# A nanobody against a YbbR-like domain

A tryptophan on one strand of the target, a bacterial YbbR-like domain-containing protein, marks the site examined here. Around it lie strand glycines, nonpolar side chains and a few charged residues. The binder is a 124-residue nanobody. All structures are modeled rather than measured, so every effect on binding is a prediction.

Target sequence: MRVQTNDPDQPVTQIFVTANVLADIEVTPSLLRFGKDLSFAQVTVKSYVDAPVELREIRTDPHLKATVSAQAIPAHGEVVVSAELIKEKIPEFVKGHVGGLVEITTNLESMPTIHIPIWAQKP

Starting binder: QVQLVESGGGSVQAGGSLRLSCAASGSTSSLKTKAWFRQAPGKGREGVAVIGGDETYADAVKGRFTISQDNAKNTLYLQMNSLKPEDTAMYYCAAANFYFLLDLDRLKYVAQYWGQGTQVTVSS

This is the structural model for those sequences.
């Protein structure tokens, strides 16, 4: 039993002590990482739900573009979420790393929004 | 690796004041975003204030709470004035080694370091 949670409302110490509880949605790797020379990144979003999970609206920071490989995650299947870093839209005052978020709304009651963190190294 | 430890919580009557502190230790020179969150029983964790580029406050605390930092002491502060019973919550310090450009509540999904919290109780 595995717990992978995107829900910061739960106390961190409870999660670190736990036996794993199987989550409905798993993001691998857990964030979109843009290295020094990379403006493109992707993660796999896997569903453990017995029905398709609709992917409705994608919301991102102004410095990101994001797409999904399909409009639904098949039952026990997966989709790829791809993101492009738009370096020109990163504010000038940012001296180093910038974080951000890709959000995908769903029809899944247990996870109405999938939150995918991003981490980018600014050249 | 960074450790965050909150202090300064306690019980106070409505209208009173408290000052919370968050002491950071470890690799603290890289921290770019620092924030306070709170969670009342049975409620979701919500953003209170953030410093990292700009200072931003939740609407419910604007004009009453002030976030500040002392980089020499690696300490983040939350001055809470004109406290109300609705401010009763566990207060958490959070931080990240990157700038974050979205709204305060979304920071909870990307913050890298969290304290264990300090309780604030405001009685009427």
């Amino acid at each position: 039993m595995r717990v992978q949670t995107n829900d910061p409302d739960q106390p961190v110490t409870q999660i670190f002590v736990t036996a794993n509880v199987l989550a409905d949605i798993e993001v691998t790797p857990s964030l979109l990482r843009f290295g020094k020379d990379l403006s493109f990144a992707q993660v796999t979003v896997k569903s453990y739900v017995d029905a398709p999970v609709e992917l409705r609206e994608i919301r991102t920071d102004p410095h990101l573009k994001a797409t999904v490989s399909a409009q639904a995650i098949p039952a026990h299947g997966e989709v790829v979420v791809s993101a492009e870093l738009i370096k020109e839209k990163i504010p000038e005052f940012v001296k180093g790393h910038v974080g951000g978020l890709v959000e995908i709304t769903t029809n899944l009651e247990s996870m109405p929004t999938i939150h995918i963190p991003i981490w980018a190294q600014k050249p | 690796q960074v450790q965050l430890v909150e202090s300064g919580g306690g019980s106070v009557q409505a209208g009173g004041s408290l000052r919370l502190s968050c002491a950071a230790s470890g690799s603290t020179s890289s921290l770019k975003t620092k924030a306070w969150f709170r969670q009342a029983p049975g409620k979701g964790r919500e953003g209170v204030a953030v410093i990292g580029g700009d200072e931003t406050y939740a609407d419910a605390v604007k004009g009453r709470f002030t976030i500040s930092q002392d980089n020499a002491k690696n300490t983040l502060y939350l001055q809470m004035n004109s406290l109300k019973p609705e401010d009763t919550a566990m207060y958490y310090c959070a931080a990240a080694n990157f700038y974050f450009l979205l709204d305060l509540d979304r920071l909870k999904y990307v913050a890298q370091y969290w304290g264990q919290g300090t309780q604030v109780t405001v009685s009427s």

Numbering is sequential along each chain and follows no antibody scheme. Each variant is made from, and compared with, the parent sequence, meaning the best design so far. At the start, most contacts come from the binder's CDR3 loop.

## Polar positions in CDR3 and CDR2

Against the parent sequence, tryptophan in place of Arg106 is predicted to leave a much poorer binder. The arginine forms a salt bridge with target Glu103 and lies against target Leu101, although the like charge of target Arg59 is close. The variant has no reliable pose, probably because a bulky, neutral ring cannot replace the ion pair.

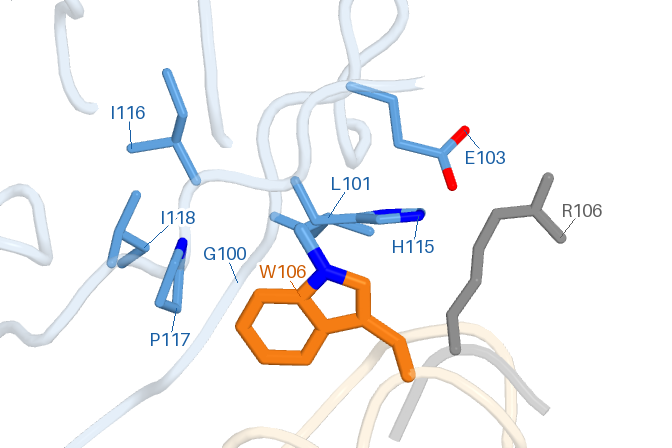
Tryptophan in place of Arg106 near target Leu101, Glu103 and His115, with the old side chain gray, the new one orange and target residues blue. Only one of the repeated predictions is pictured each time, with dashes for its possible hydrogen bonds; the description keeps to bonds found in a majority of the models.

With glycine in place of Asp54, the binder likely ranks alongside the parent sequence. Neither residue makes a lasting target contact from this CDR2 position, and the swap is not kept.

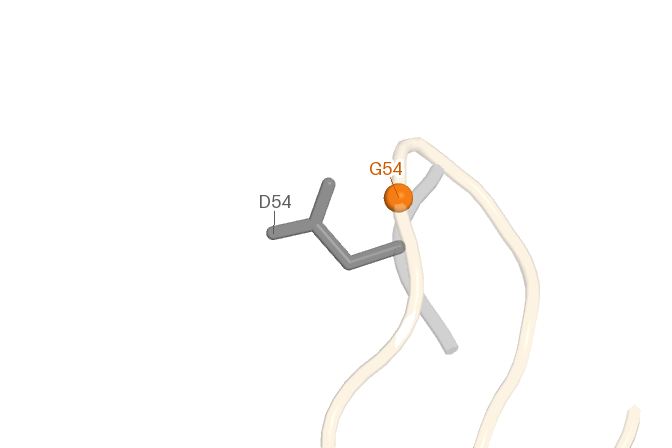
Glycine in place of Asp54, with no target residue close enough to draw.

With serine in place of Asn97, the nanobody is expected to prove an equivalent binder. Both small polar side chains only graze target His97 and Trp119, so little changes and asparagine stays.

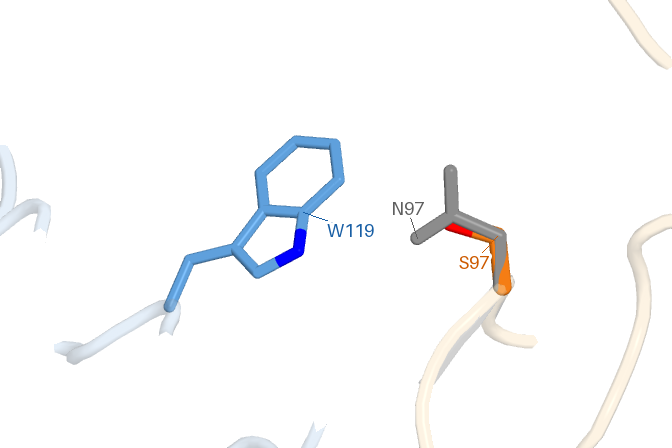
Serine in place of Asn97, beside target Trp119.

## Nonpolar and aromatic side chains of CDR3

For the variant with leucine in place of Val110, the predicted strength of binding shrinks. Valine rests on target Pro117, whereas the leucine variant cannot be placed with confidence. There may be too little room for a longer side chain.

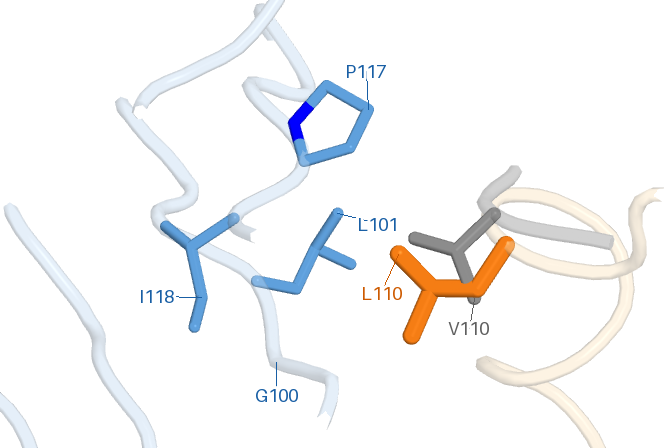
Leucine in place of Val110, near target Leu101 and Pro117.

With lysine in place of the binder's Leu101, the modeled association deteriorates sharply. The leucine sits against target Pro91 and Val98, and no dependable pose emerges without it. That nonpolar patch probably offers nothing to offset the cost of burying a charge.

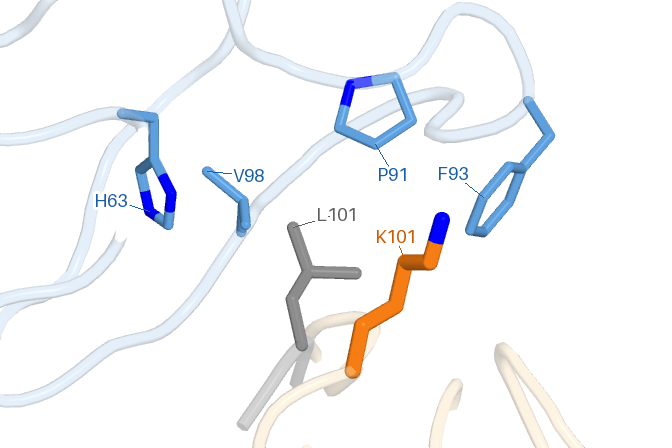
Lysine in place of binder Leu101, laid onto the earlier pose near target Pro91, Phe93 and Val98.

Lysine in place of Tyr99 is predicted to give a poorer binder. Tyrosine contacts target Phe93 and Val94, while its backbone hydrogen-bonds to those of target His97 and Gly99, as neighboring strands do. The variant's pose is uncertain, and a charged side chain may suit these surroundings badly.

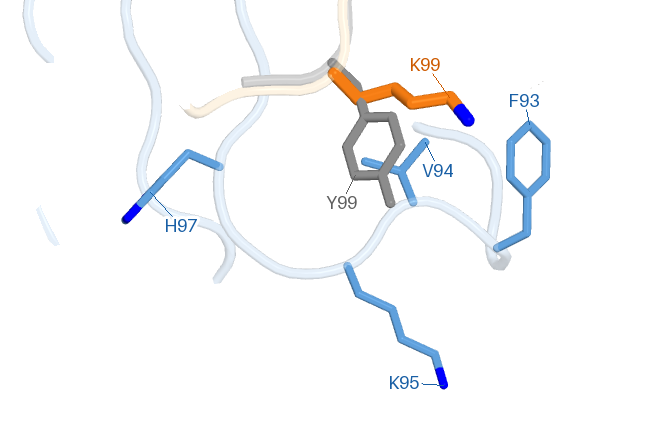
Lysine in place of Tyr99, near target Phe93, Val94, Lys95 and His97.

With tryptophan in place of Phe100, the binder likely ranks above the parent sequence. Phenylalanine covers target Gly100, and the larger ring extends over target Gly99 too. Glycines leave a strand's backbone exposed, which plausibly suits a broad, flat ring. The gain comes although binder Gln39 loses a hydrogen bond to the backbone of target Asp9 and binder Tyr109 leaves target Pro8. Trp100 is carried forward.

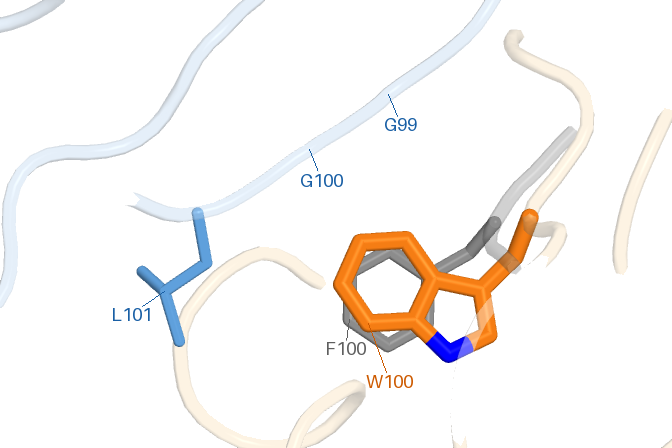
Tryptophan in place of Phe100, by target Gly99, Gly100 and Leu101.

## Around target Asp61

With glycine in place of Leu102, the nanobody is expected to prove a superior binder. Leucine presses a nonpolar side chain against target Asp61, which glycine hardly reaches. Binder Arg106 gains a salt bridge to Asp61 and a hydrogen bond to the backbone of target Leu101, and binder Val110 now meets that leucine. Removing a poor partner for the acid may let the loop settle. Gly102 joins the parent sequence.

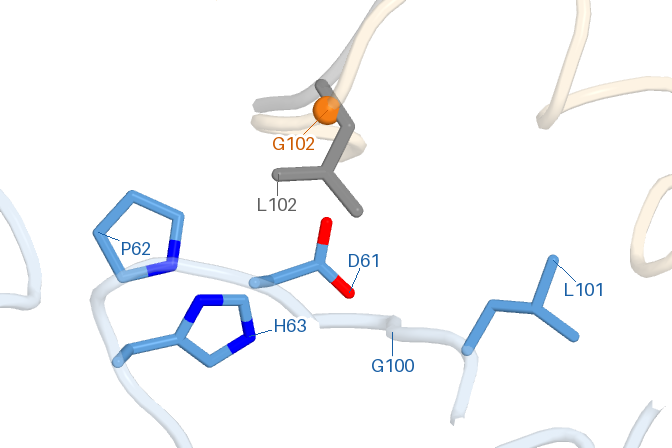
Glycine in place of Leu102, near target Asp61, Pro62 and His63.

For the variant with asparagine in place of Gly102 and alanine in place of Val110, predicted binding grows stronger. Asparagine lies against target Asp61 and hydrogen-bonds to it, while alanine gives up valine's contacts with target Leu101 and Pro117 and only brushes target Gly100 and Pro117. Binder Trp100 now reaches target Leu101, and Arg106 loses its two recent bonds. A polar partner for Asp61 is a plausible benefit, but neither swap can be credited alone. Both are kept.

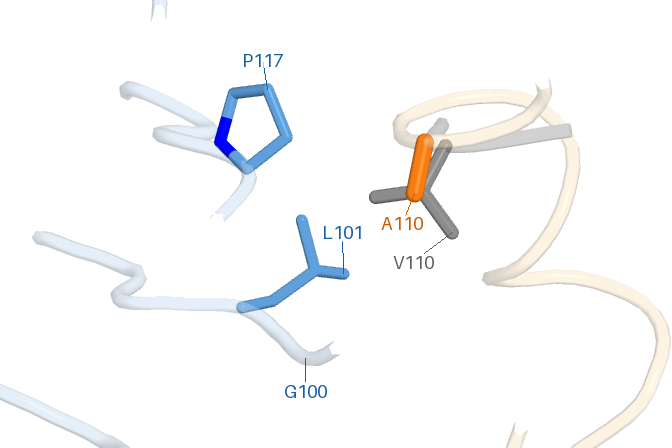
Alanine in place of Val110, near target Gly100, Leu101 and Pro117.

With arginine in place of Asn102, the modeled association seems to hold. Arginine trades the hydrogen bond to target Asp61 for salt bridges to target Asp61 and Glu103. The cost of ordering and desolvating a long, charged side chain may cancel their benefit. Asn102 remains.

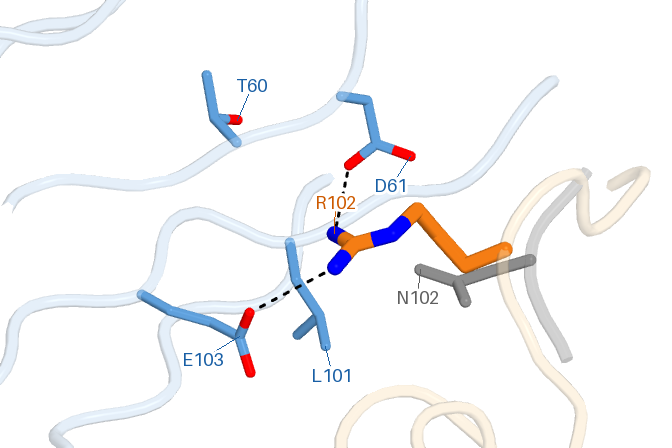
Arginine in place of Asn102, near target Asp61, Leu101 and Glu103.

## CDR3 along the target's strands

Phenylalanine in place of Tyr99 is predicted to leave a far poorer binder. In the parent sequence, tyrosine touches target Phe93, Val94 and Lys95 and makes its backbone bonds to target His97 and Gly99. Phenylalanine keeps no stable contact. The pose shifts, binder Phe98 leaves target His97 and Val98, and binder Ser30 and Lys32 find the target instead. The contacts do not explain why losing one hydroxyl does so much.

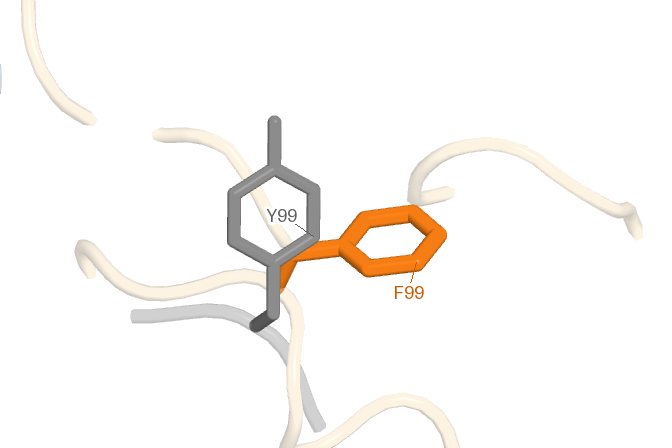
Phenylalanine in place of Tyr99, with the old binder laid onto the new pose and no target residue close enough to draw.

With aspartate in place of Asn97, the binder likely ranks above the parent sequence. By this stage the asparagine hydrogen-bonds to target Trp119, and aspartate does the same. A carboxylate may accept the bond from the indole NH more strongly, although the contacts show no difference. Asp97 is carried forward.

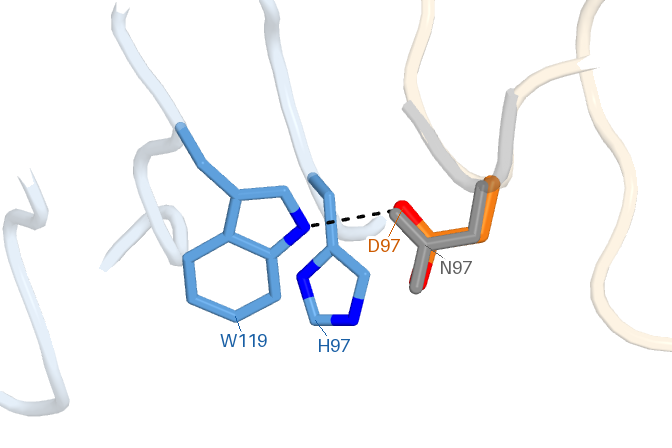
Aspartate in place of Asn97, near target His97 and Trp119.

With asparagine in place of Phe98, the nanobody is expected to prove a greatly inferior binder. The phenyl ring spans target His97, Val98, Gly99 and Trp119, and the variant finds no convincing pose. A small amide probably cannot cover so broad a surface.

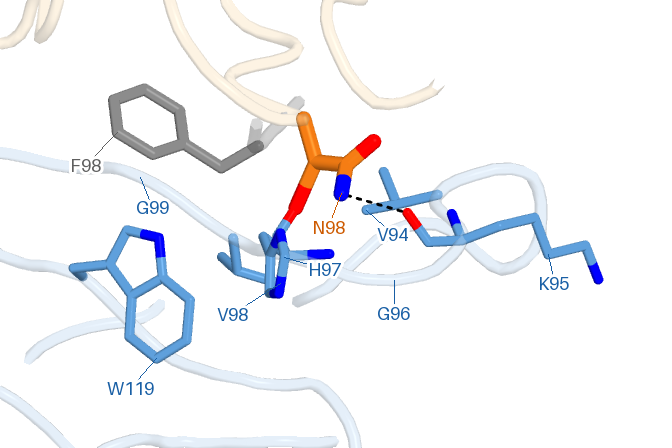
Asparagine in place of Phe98, near target His97, Val98, Gly99 and Trp119.

For the variant with glutamine in place of Tyr109, the computed strength of binding falls steeply. Tyrosine lies against target Leu101 and His115 and hydrogen-bonds to the histidine. Glutamine can also form hydrogen bonds, yet the variant is not reliably placed, which suggests that the ring matters.

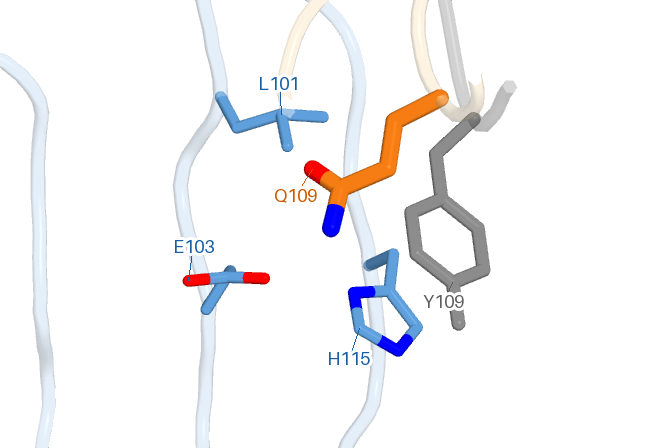
Glutamine in place of Tyr109, laid onto the earlier pose near target Leu101, Glu103 and His115.

With valine in place of Asp97, the predicted association deteriorates. Valine still touches target Trp119 but cannot hydrogen-bond to it through its side chain. Nonpolar contact appears to be a poor substitute here.

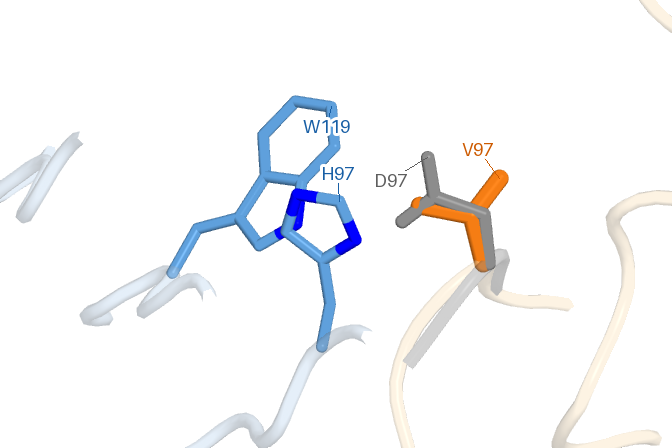
Valine in place of Asp97, near target His97 and Trp119.

Aspartate in place of the binder's Leu101 is predicted to give a much poorer binder. It loses leucine's contact with target Val98 and scarcely reaches target Pro91. The pose moves, loosening binder Asn102 from target Asp61 and binder Arg106 from target Glu103. Together with the lysine variant, this suggests that the patch disfavors either charge.

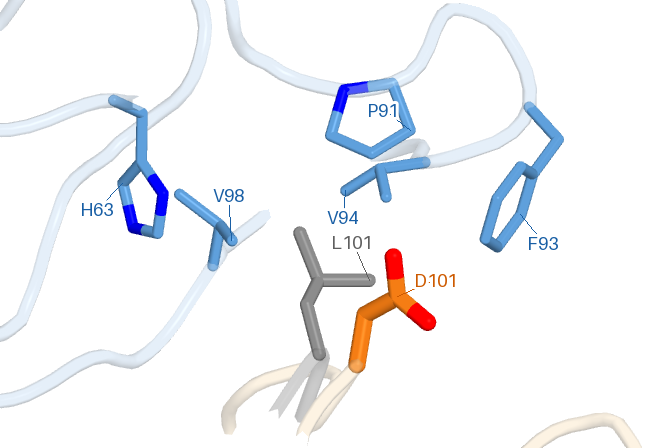
Aspartate in place of binder Leu101, near target Pro91, Phe93 and Val98.

With serine in place of Tyr99, the binder likely ranks alongside the parent sequence. Serine loses target Phe93 and Lys95 but keeps target Val94 and the backbone bonds to target His97 and Gly99. Binder Lys32 gains a hydrogen bond to the backbone of target Lys95, and binder Leu101 reaches target Val94. The backbone pairing thus seems to matter more than the ring. Of the residues tried, only the two with a hydroxyl are seen to keep it, for reasons that remain unclear. Tyr99 stays.

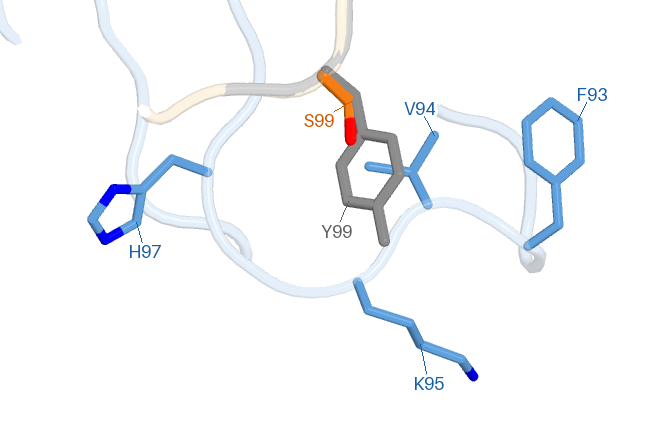
Serine in place of Tyr99, near target Phe93, Val94, Lys95 and His97.

With tyrosine in place of Asp97 and threonine in place of Trp100, the nanobody is expected to prove a far inferior binder. Tyrosine loses the hydrogen bond to target Trp119 and instead lies against target His97, Val98 and Trp119, the contacts that binder Phe98 forfeits as the pose shifts. Threonine gives up tryptophan's cover of target Gly99, Gly100 and Leu101 and only skims target Asp61, Pro62 and His63. Either swap could be responsible, and neither is kept.

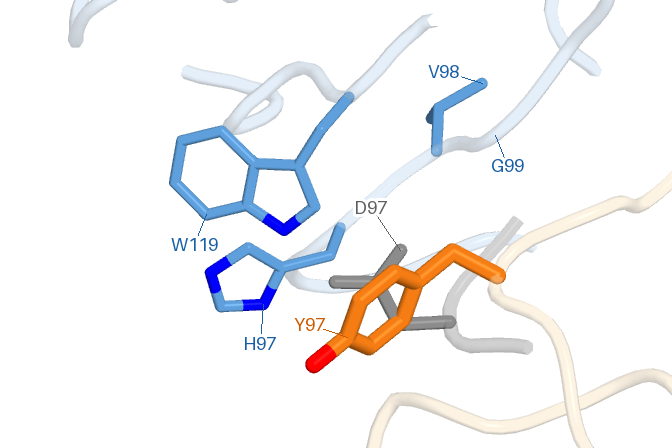
Tyrosine in place of Asp97, with the old binder laid onto the new pose near target His97, Val98, Gly99 and Trp119.

## The resulting interface

The best design carries Asp97, Trp100, Asn102 and Ala110. It is predicted to bind far better than the starting nanobody, and its interface is modeled with confidence.

Final binder: QVQLVESGGGSVQAGGSLRLSCAASGSTSSLKTKAWFRQAPGKGREGVAVIGGDETYADAVKGRFTISQDNAKNTLYLQMNSLKPEDTAMYYCAAADFYWLNDLDRLKYAAQYWGQGTQVTVSS

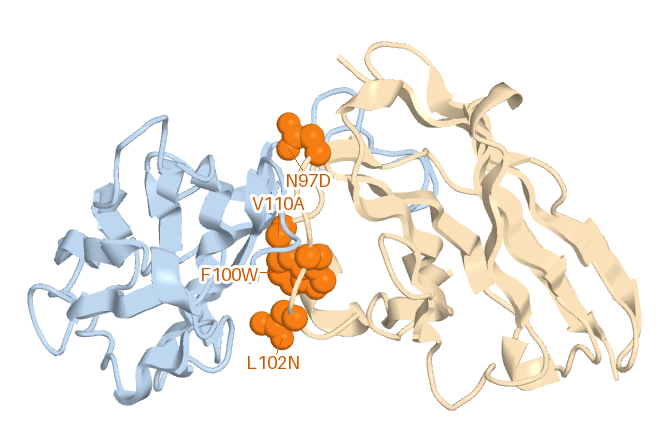
The whole final complex, with the target pale blue, the binder pale orange and side chains that differ from the start as orange spheres.

The predictions favor a CDR3 that pairs its backbone with target His97 and Gly99 through binder position 99, where tyrosine or serine serves. On either side, they favor aromatic rings: Phe98 against target His97 to Gly99 and Trp119, and Trp100 over the strand glycines. Binder Leu101 suits the nonpolar patch at target Pro91 and Val98, and Tyr109 suits target Leu101 and His115.

Among polar contacts, they favor binder Asp97 at target Trp119, binder Arg106 at target Glu103, and asparagine or arginine at position 102 facing target Asp61. Position 110 appears to need a small side chain.

The predictions disfavor a charge at binder position 101, lysine or phenylalanine at 99, valine at 97, tryptophan at 106, leucine at 102 or 110, and an amide in place of the ring at 98 or 109.